Substitutions in a nanobody against a Vibrio cyclic diguanosine monophosphate-binding protein

The target is the cyclic diguanosine monophosphate-binding protein from Vibrio: MMERRRFLRVIYQAPVTLKQGDLTFPAMVRDISLHGMLVHCEAPQSLSTDTVIEVSLQLPDSDVEINLIANIVDLKANILRLKVDHIDLESLAHLKRLVELNMGNDDMLHRDLDHLMDQDS

The starting nanobody, numbered sequentially along its chain, is: QVQLQESGGGLVQAGGSLRLSCAASGSISRILAMGWYRQAPGKEREFVAGIRLAGVTDYADSVKGRFTISRDNDTVYLQMNSLKPEDTAVYYCAASSTFNIKRLEKVTYWGQGTQVTVSS

Folding the sequences together gives this model.
Amino acid sequence: MMERRRFLRVIYQAPVTLKQGDLTFPAMVRDISLHGMLVHCEAPQSLSTDTVIEVSLQLPDSDVEINLIANIVDLKANILRLKVDHIDLESLAHLKRLVELNMGNDDMLHRDLDHLMDQDS
Amino acid sequence: QVQLQESGGGLVQAGGSLRLSCAASGSISRILAMGWYRQAPGKEREFVAGIRLAGVTDYADSVKGRFTISRDNDTVYLQMNSLKPEDTAVYYCAASSTFNIKRLEKVTYWGQGTQVTVSS
């Protein structure tokens, strides 16, 4: 039986800034993982879904920013599905900590952990 | 290893234009930003312009509106218009494995530099 690899995602709701060329627009994270995120936004009509987008998330009560470059997997019903393309080591460390601190969210934790145990070896 | 090769420098009269090019080669998969610095005699090397992988650009205040940075794959260009004698410097291509090309200490790779001389 072939199963898709699953990555741990956590419920995390926060504003982010999206940038592509001259475009800058806000979005709201819905969930996040080490490999991608879902964000809700009114995407500008000039947004290209065939090029990368820059994501900037500032952690609350902190000067810490998580900056990464993502591919747009799809855009439907004002939801952008983003897959991490590039992330520097500093932002990756902060993203790991953010995911770890949010693993206690009731909406998702136990189901995703069960699937991760099957796919990480 | 990344190699950066600049071209396009030279002598031009004030008010004129030049276009610098910087071709990147080697292990470029981790480069998140590229840009230009310049250094005039007796001065510190200063940021001129940068472009990040997603096309986000930034400029020093002294060149805004006159200089335009652009990227085509692994080559970055600096179009310099309305040149002034104060723009005379060696221009260095820079690349960073972080987003922060504006900070000198975050630059990972440097080109050898190309001289730009603007005469009165």

All structures and binding outcomes here are computer predictions, not measurements.

Step 1 makes two substitutions in the nanobody, S29E in CDR1 and V56L in CDR2, and is predicted to be very damaging. Beforehand, S29 forms a backbone hydrogen bond to target H86, and V56 rests against target K19. The variant cannot be placed reliably on the target, so its contacts are unknown and neither substitution can be singled out.

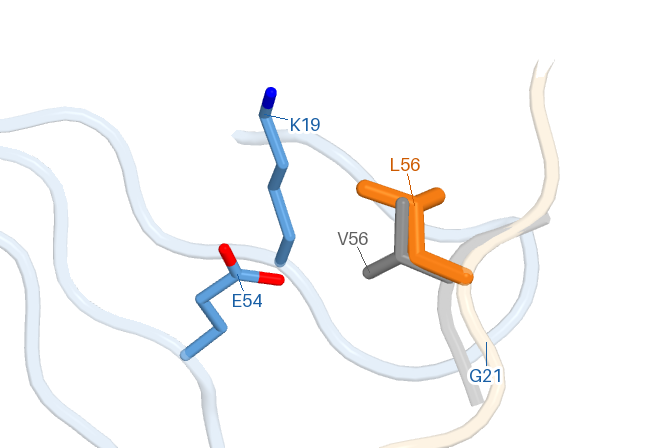
V56L near target K19, G21 and E54, with the old side chain in gray, the new one in orange and target residues in blue. The close-ups each come from a single predicted structure, whose polar contacts are dashed; the text goes by what most predictions agree on, which may be fewer bonds.

Step 2 pairs A54W in CDR2 with S97H in CDR3, a combination predicted to be severely damaging. S97 only grazes target D88, but A54 nestles against target V52, I53 and E54 and shares a backbone-to-backbone hydrogen bond with target G21. No dependable binding position emerges, plausibly because tryptophan is too large for so close an approach.

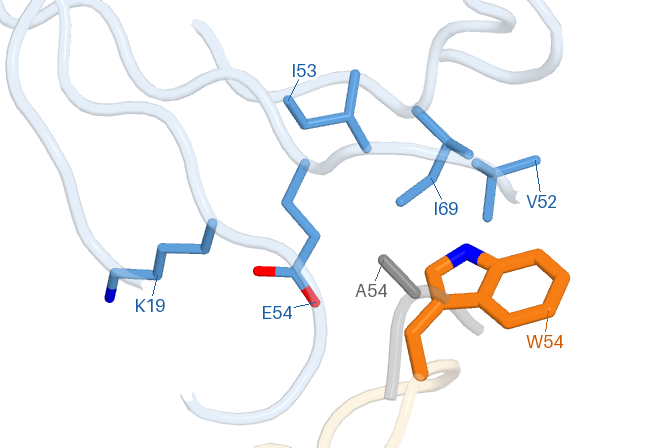
A54W beside target K19, V52, I53, E54 and I69.

In step 3, L53P and A54P in CDR2 are predicted to be highly damaging. L53 normally lies against target I69 and H86, and the variant has no convincing fit. Proline restricts the backbone and lacks an amide hydrogen, so two in a row may distort the stretch that bonds to target G21.

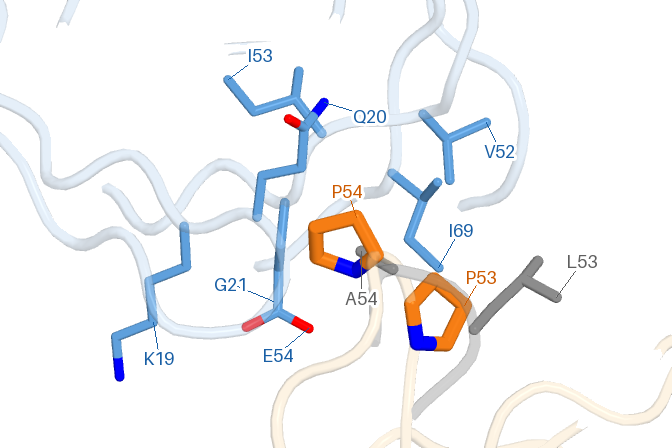
L53P and A54P laid onto the earlier design's pose, near target G21, V52, I53, E54 and I69.

Step 4 tries R52F in CDR2 with F99I in CDR3, and the prediction is strongly damaging. R52 forms a salt bridge with target E54, though it also sits near the like charge of target K19. F99 spreads across target strand residues E54, N67, L68 and I69. The new placement is uncertain, and losing either the salt bridge or the broad ring could be responsible.

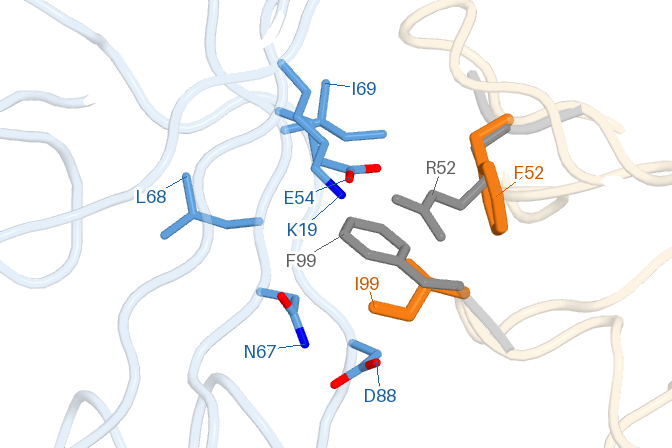
R52F and F99I laid onto the earlier design's pose, with target K19, E54, N67, L68 and I69.

Step 5 introduces T98Y in CDR3, which is predicted to be advantageous. Threonine has no consistent partner, whereas the longer tyrosine reaches target loop residue D88. Elsewhere in the nanobody, L32 now meets that same aspartate, F99 gains a backbone hydrogen bond to it, and K106 forms a salt bridge with target E90. The ring may help settle the nanobody against this patch. T98Y is carried forward in the best design so far.

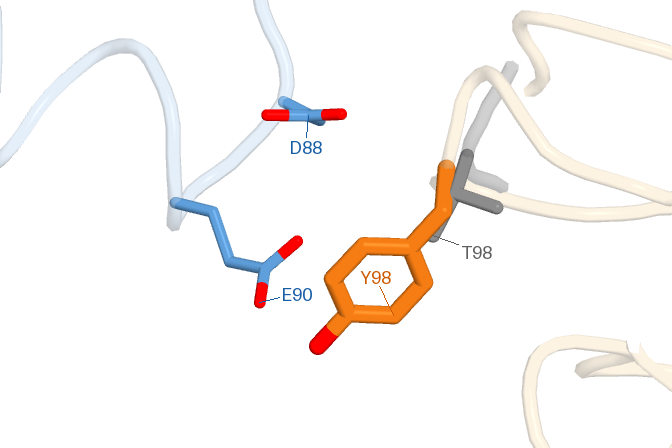
T98Y beside target D88 and E90.

Step 6 combines R30L in CDR1 with K106R in CDR3 and is predicted to be very damaging. R30 has no lasting target contact, while K106 pairs with E90 on a target helix. Arginine keeps that positive charge, so the old contacts do not explain why the variant lacks a reliable fit.

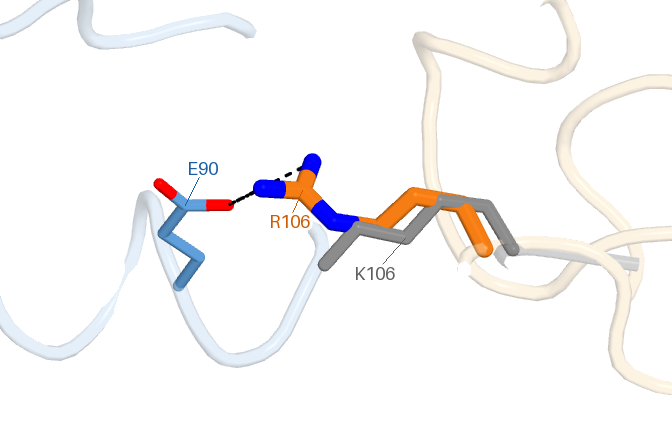
K106R beside target E90.

F99G, alone in step 7, is predicted to be severely damaging. Glycine removes the ring that covers target E54, N67, L68 and I69, and no clear binding arrangement remains. The ring appears to be a main anchor, although glycine's flexibility may also loosen CDR3.

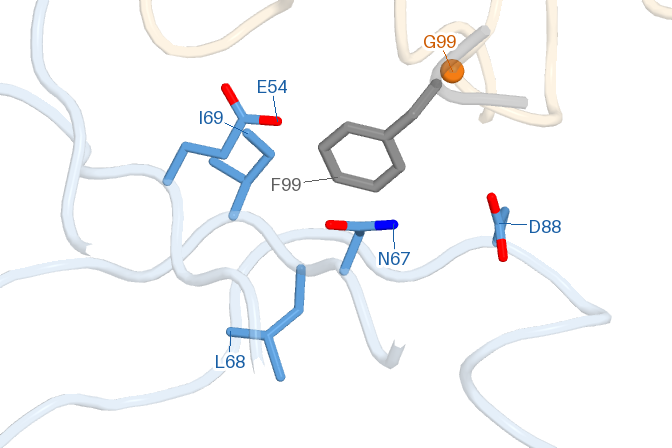
F99G laid onto the earlier design's pose, with target E54, N67, L68, I69 and D88.

Step 8 brings S29D together with V56L, and the result is predicted to be highly damaging. The original residues meet target H86 and K19 respectively, but the new contacts cannot be assigned. As in step 1, the cause could be an acid at nanobody position 29, a longer side chain at 56, or both.

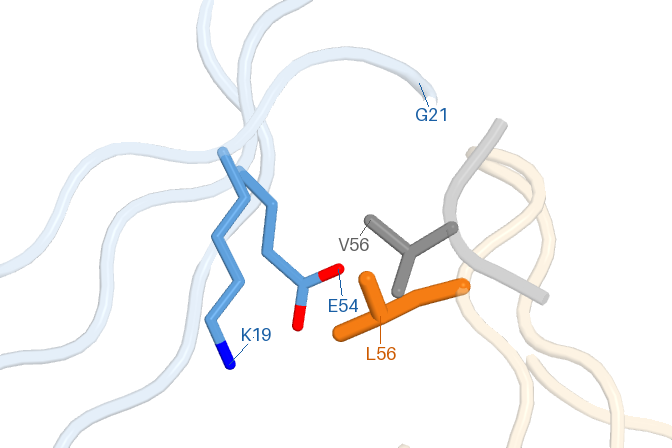
V56L with target K19, G21 and E54.

In step 9, the CDR2 substitutions G55R and V56T are predicted to be strongly advantageous. R55, like the glycine before it, only brushes target G21. Threonine keeps valine's branched shape and its contact with target K19, but also rests against target E54 and hydrogen bonds to it. Meanwhile, nanobody L32 reaches target I69, and nanobody R52 no longer sits near target K19. A hydroxyl beside a carboxylate is a likely source of the gain, though this step does not isolate it. Both substitutions are kept.

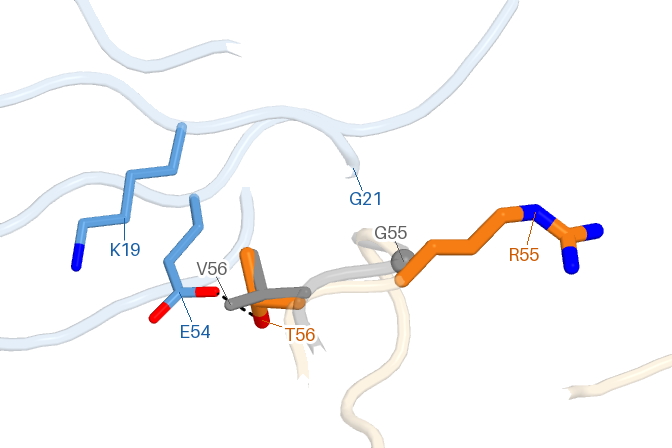
G55R and V56T near target K19, G21 and E54.

Step 10 changes CDR1 with S29R and L32I, a pair predicted to be advantageous. R29 retains the backbone hydrogen bond to target H86. I32 still touches target H86 and D88 but trades target I69 for I87, so its different branching may suit this loop. The credit cannot be divided, and both join the best design so far.

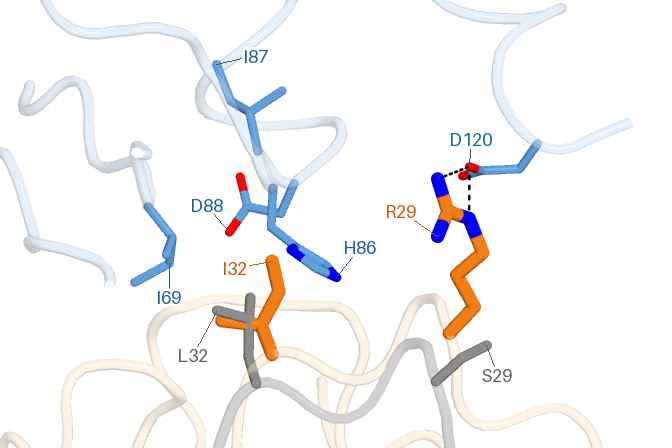
S29R and L32I with target I69, H86, I87, D88 and D120.

Step 11 tests A54F, which is predicted to be very damaging. Alanine's snug fit against target V52, I53 and E54 gives way to an uncertain placement. Together with the tryptophan in step 2, this suggests there is no room for an aromatic ring here.

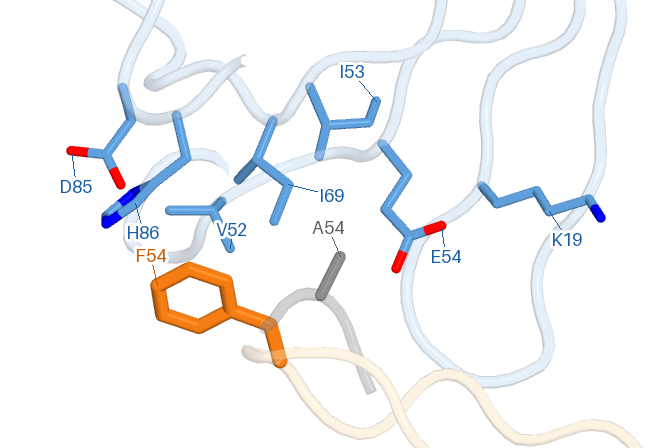
A54F among target K19, V52, I53, E54, I69 and H86.

For step 12, I32Y with Y98L, the prediction is strongly damaging. I32 lies along target H86, I87 and D88, and Y98 by now touches both D88 and E90 of the target. The variant finds no trustworthy fit, which could reflect crowding in CDR1, loss of the ring in CDR3, or both.

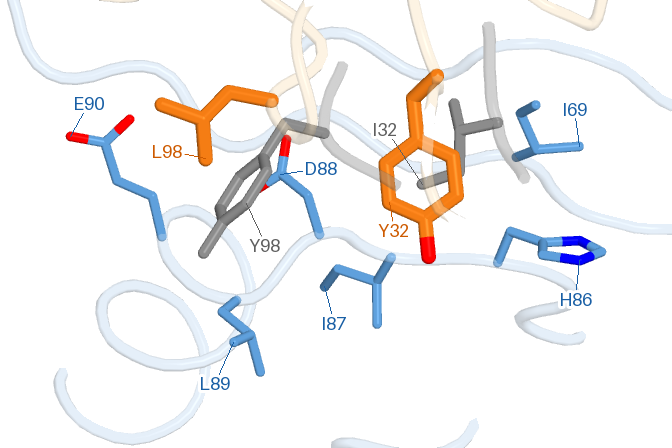
I32Y and Y98L near target H86, I87, D88, L89 and E90.

R55K in step 13 is predicted to be tolerated, with essentially no change. Either residue just skims target G21, so arginine's particular head group seems unimportant. The best design so far keeps R55.

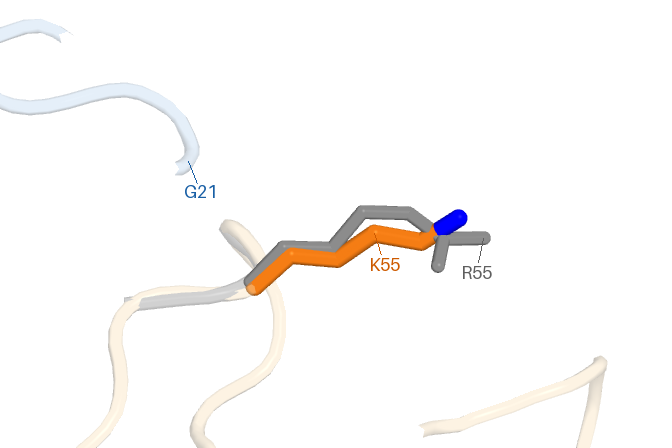
R55K beside target G21.

Step 14 makes R29T, predicted to be tolerated and about neutral. The hydrogen bond to target H86 survives, as one might expect of a backbone contact. This hints that L32I mattered more in step 10, though it is not tested alone. R29 stays.

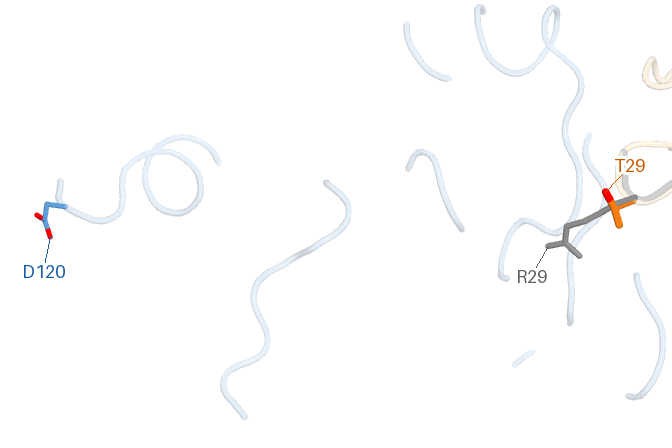
R29T with target D120.

In step 15, F99L is predicted to be highly damaging. Leucine still touches target E54, N67 and I69, but loses target L68 and the backbone hydrogen bond to target D88. Nanobody I32 also parts from target I87 and D88, and T56 stops resting on target E54, while R52 leans on that glutamate and returns near target K19. A smaller hydrophobic side chain apparently cannot hold the surrounding loops as phenylalanine does.

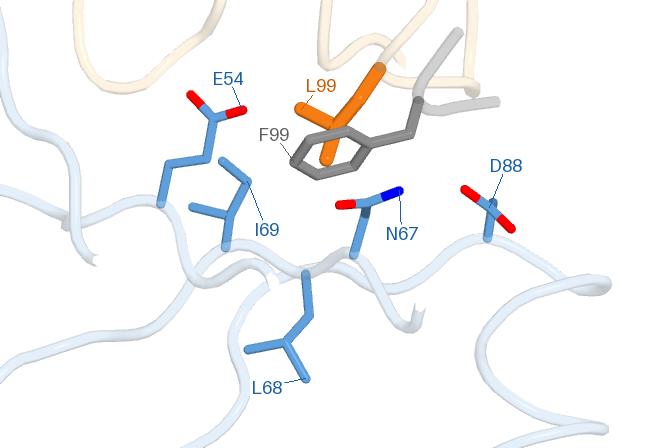
F99L with target E54, N67, L68, I69 and D88.

Step 16, T56I, is predicted to be severely damaging. Threonine sits against target K19 and E54 and hydrogen bonds to the latter, whereas the isoleucine variant cannot be positioned with confidence. Isoleucine is larger and has no hydroxyl, which supports the idea that this spot suits a small polar residue.

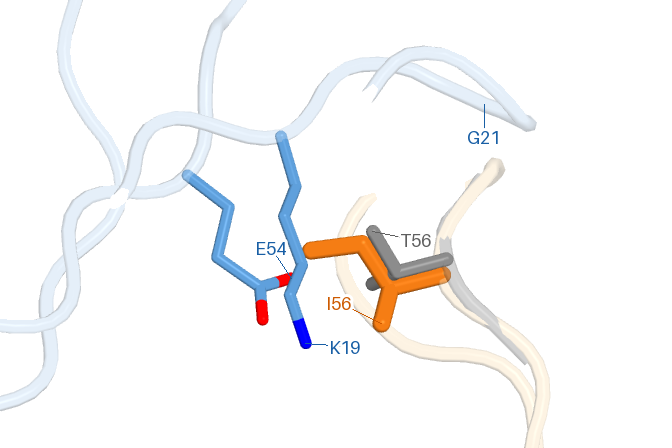
T56I laid onto the earlier design's pose, near target K19, G21 and E54.

Step 17 joins I31G in CDR1 to L53K in CDR2 and is predicted to be very damaging. Glycine gives up a faint contact with target H86. Lysine gains a salt bridge with target D85 but abandons leucine's packing against target I69 and H86. The charge pair seems a poor exchange for that packing, though a more flexible CDR1 may contribute.

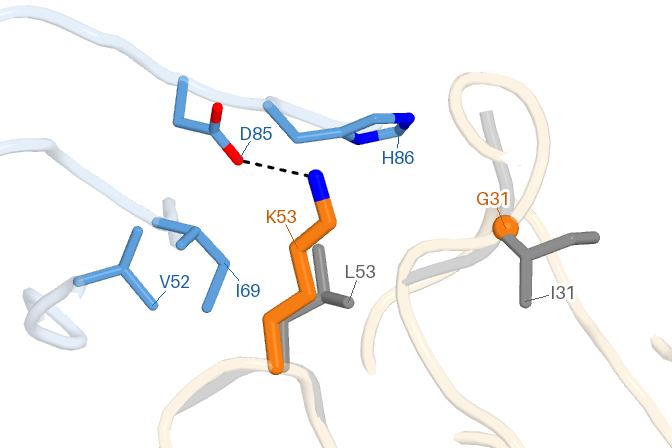
I31G and L53K near target V52, I69, D85 and H86.

In step 18, L53I and T56N are predicted to be strongly damaging. Isoleucine keeps leucine's partners, target I69 and H86. Asparagine still touches target E54, but hydrogen bonds to the backbone of target G21 instead and leaves target K19. Nanobody R52 gains packing against target E54, while A54 loses target V52 and I53, and I32 loses target I87. These modest substitutions appear to unseat their neighbours, though their shares are unknown.

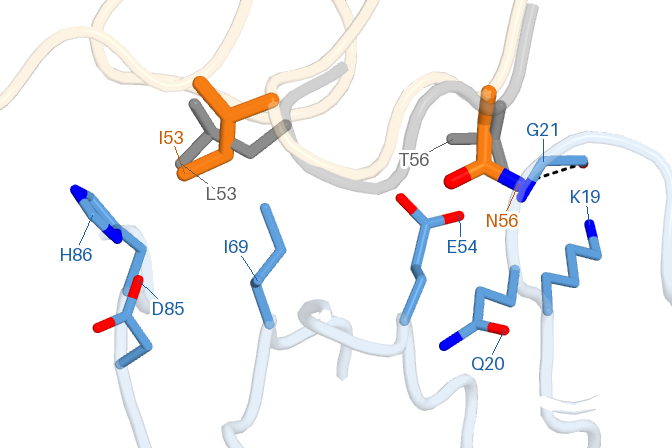
L53I and T56N with target K19, G21, E54, I69 and H86.

The best design overall comes from step 10 and carries S29R, L32I, G55R, V56T and T98Y. It has a confidently modelled interface and is predicted to bind far better than the starting nanobody.

Its sequence is: QVQLQESGGGLVQAGGSLRLSCAASGSIRRIIAMGWYRQAPGKEREFVAGIRLARTTDYADSVKGRFTISRDNDTVYLQMNSLKPEDTAVYYCAASSYFNIKRLEKVTYWGQGTQVTVSS

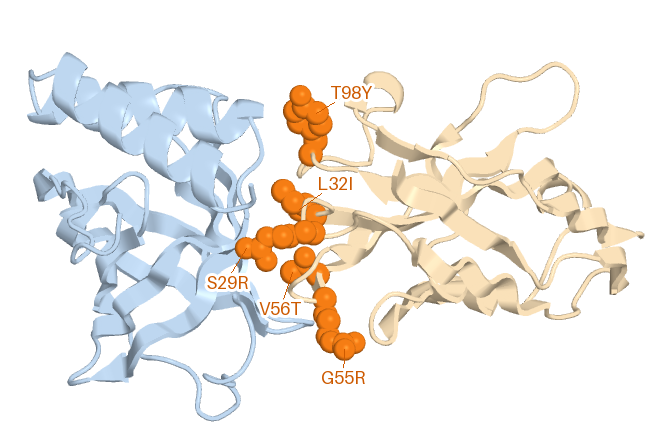
The final complex, with the target in pale blue, the nanobody in pale orange and side chains that differ from the start as orange spheres.

On the target's strands, the predictions favor a binder with phenylalanine at 99, leucine at 53 and a small alanine at 54, where the two backbones meet. Target E54 is best served by polar partners: a salt bridge from nanobody R52 and a hydrogen bond from the compact T56. Along the target's loop and helix from H86 to E90, the favored design offers a branched hydrophobic I32, an aromatic Y98 and a positive charge for E90, supplied in the final model by nanobody R103.

Nanobody positions 29 and 55 look more forgiving, accepting threonine and lysine respectively. The predictions argue against a bulky ring at 54, a smaller side chain at 99 and a larger hydrophobic one at 56. On the weaker evidence of paired substitutions, they also discourage prolines at 53 and 54, an acid at 29, and giving up the packing of L53 for a salt bridge.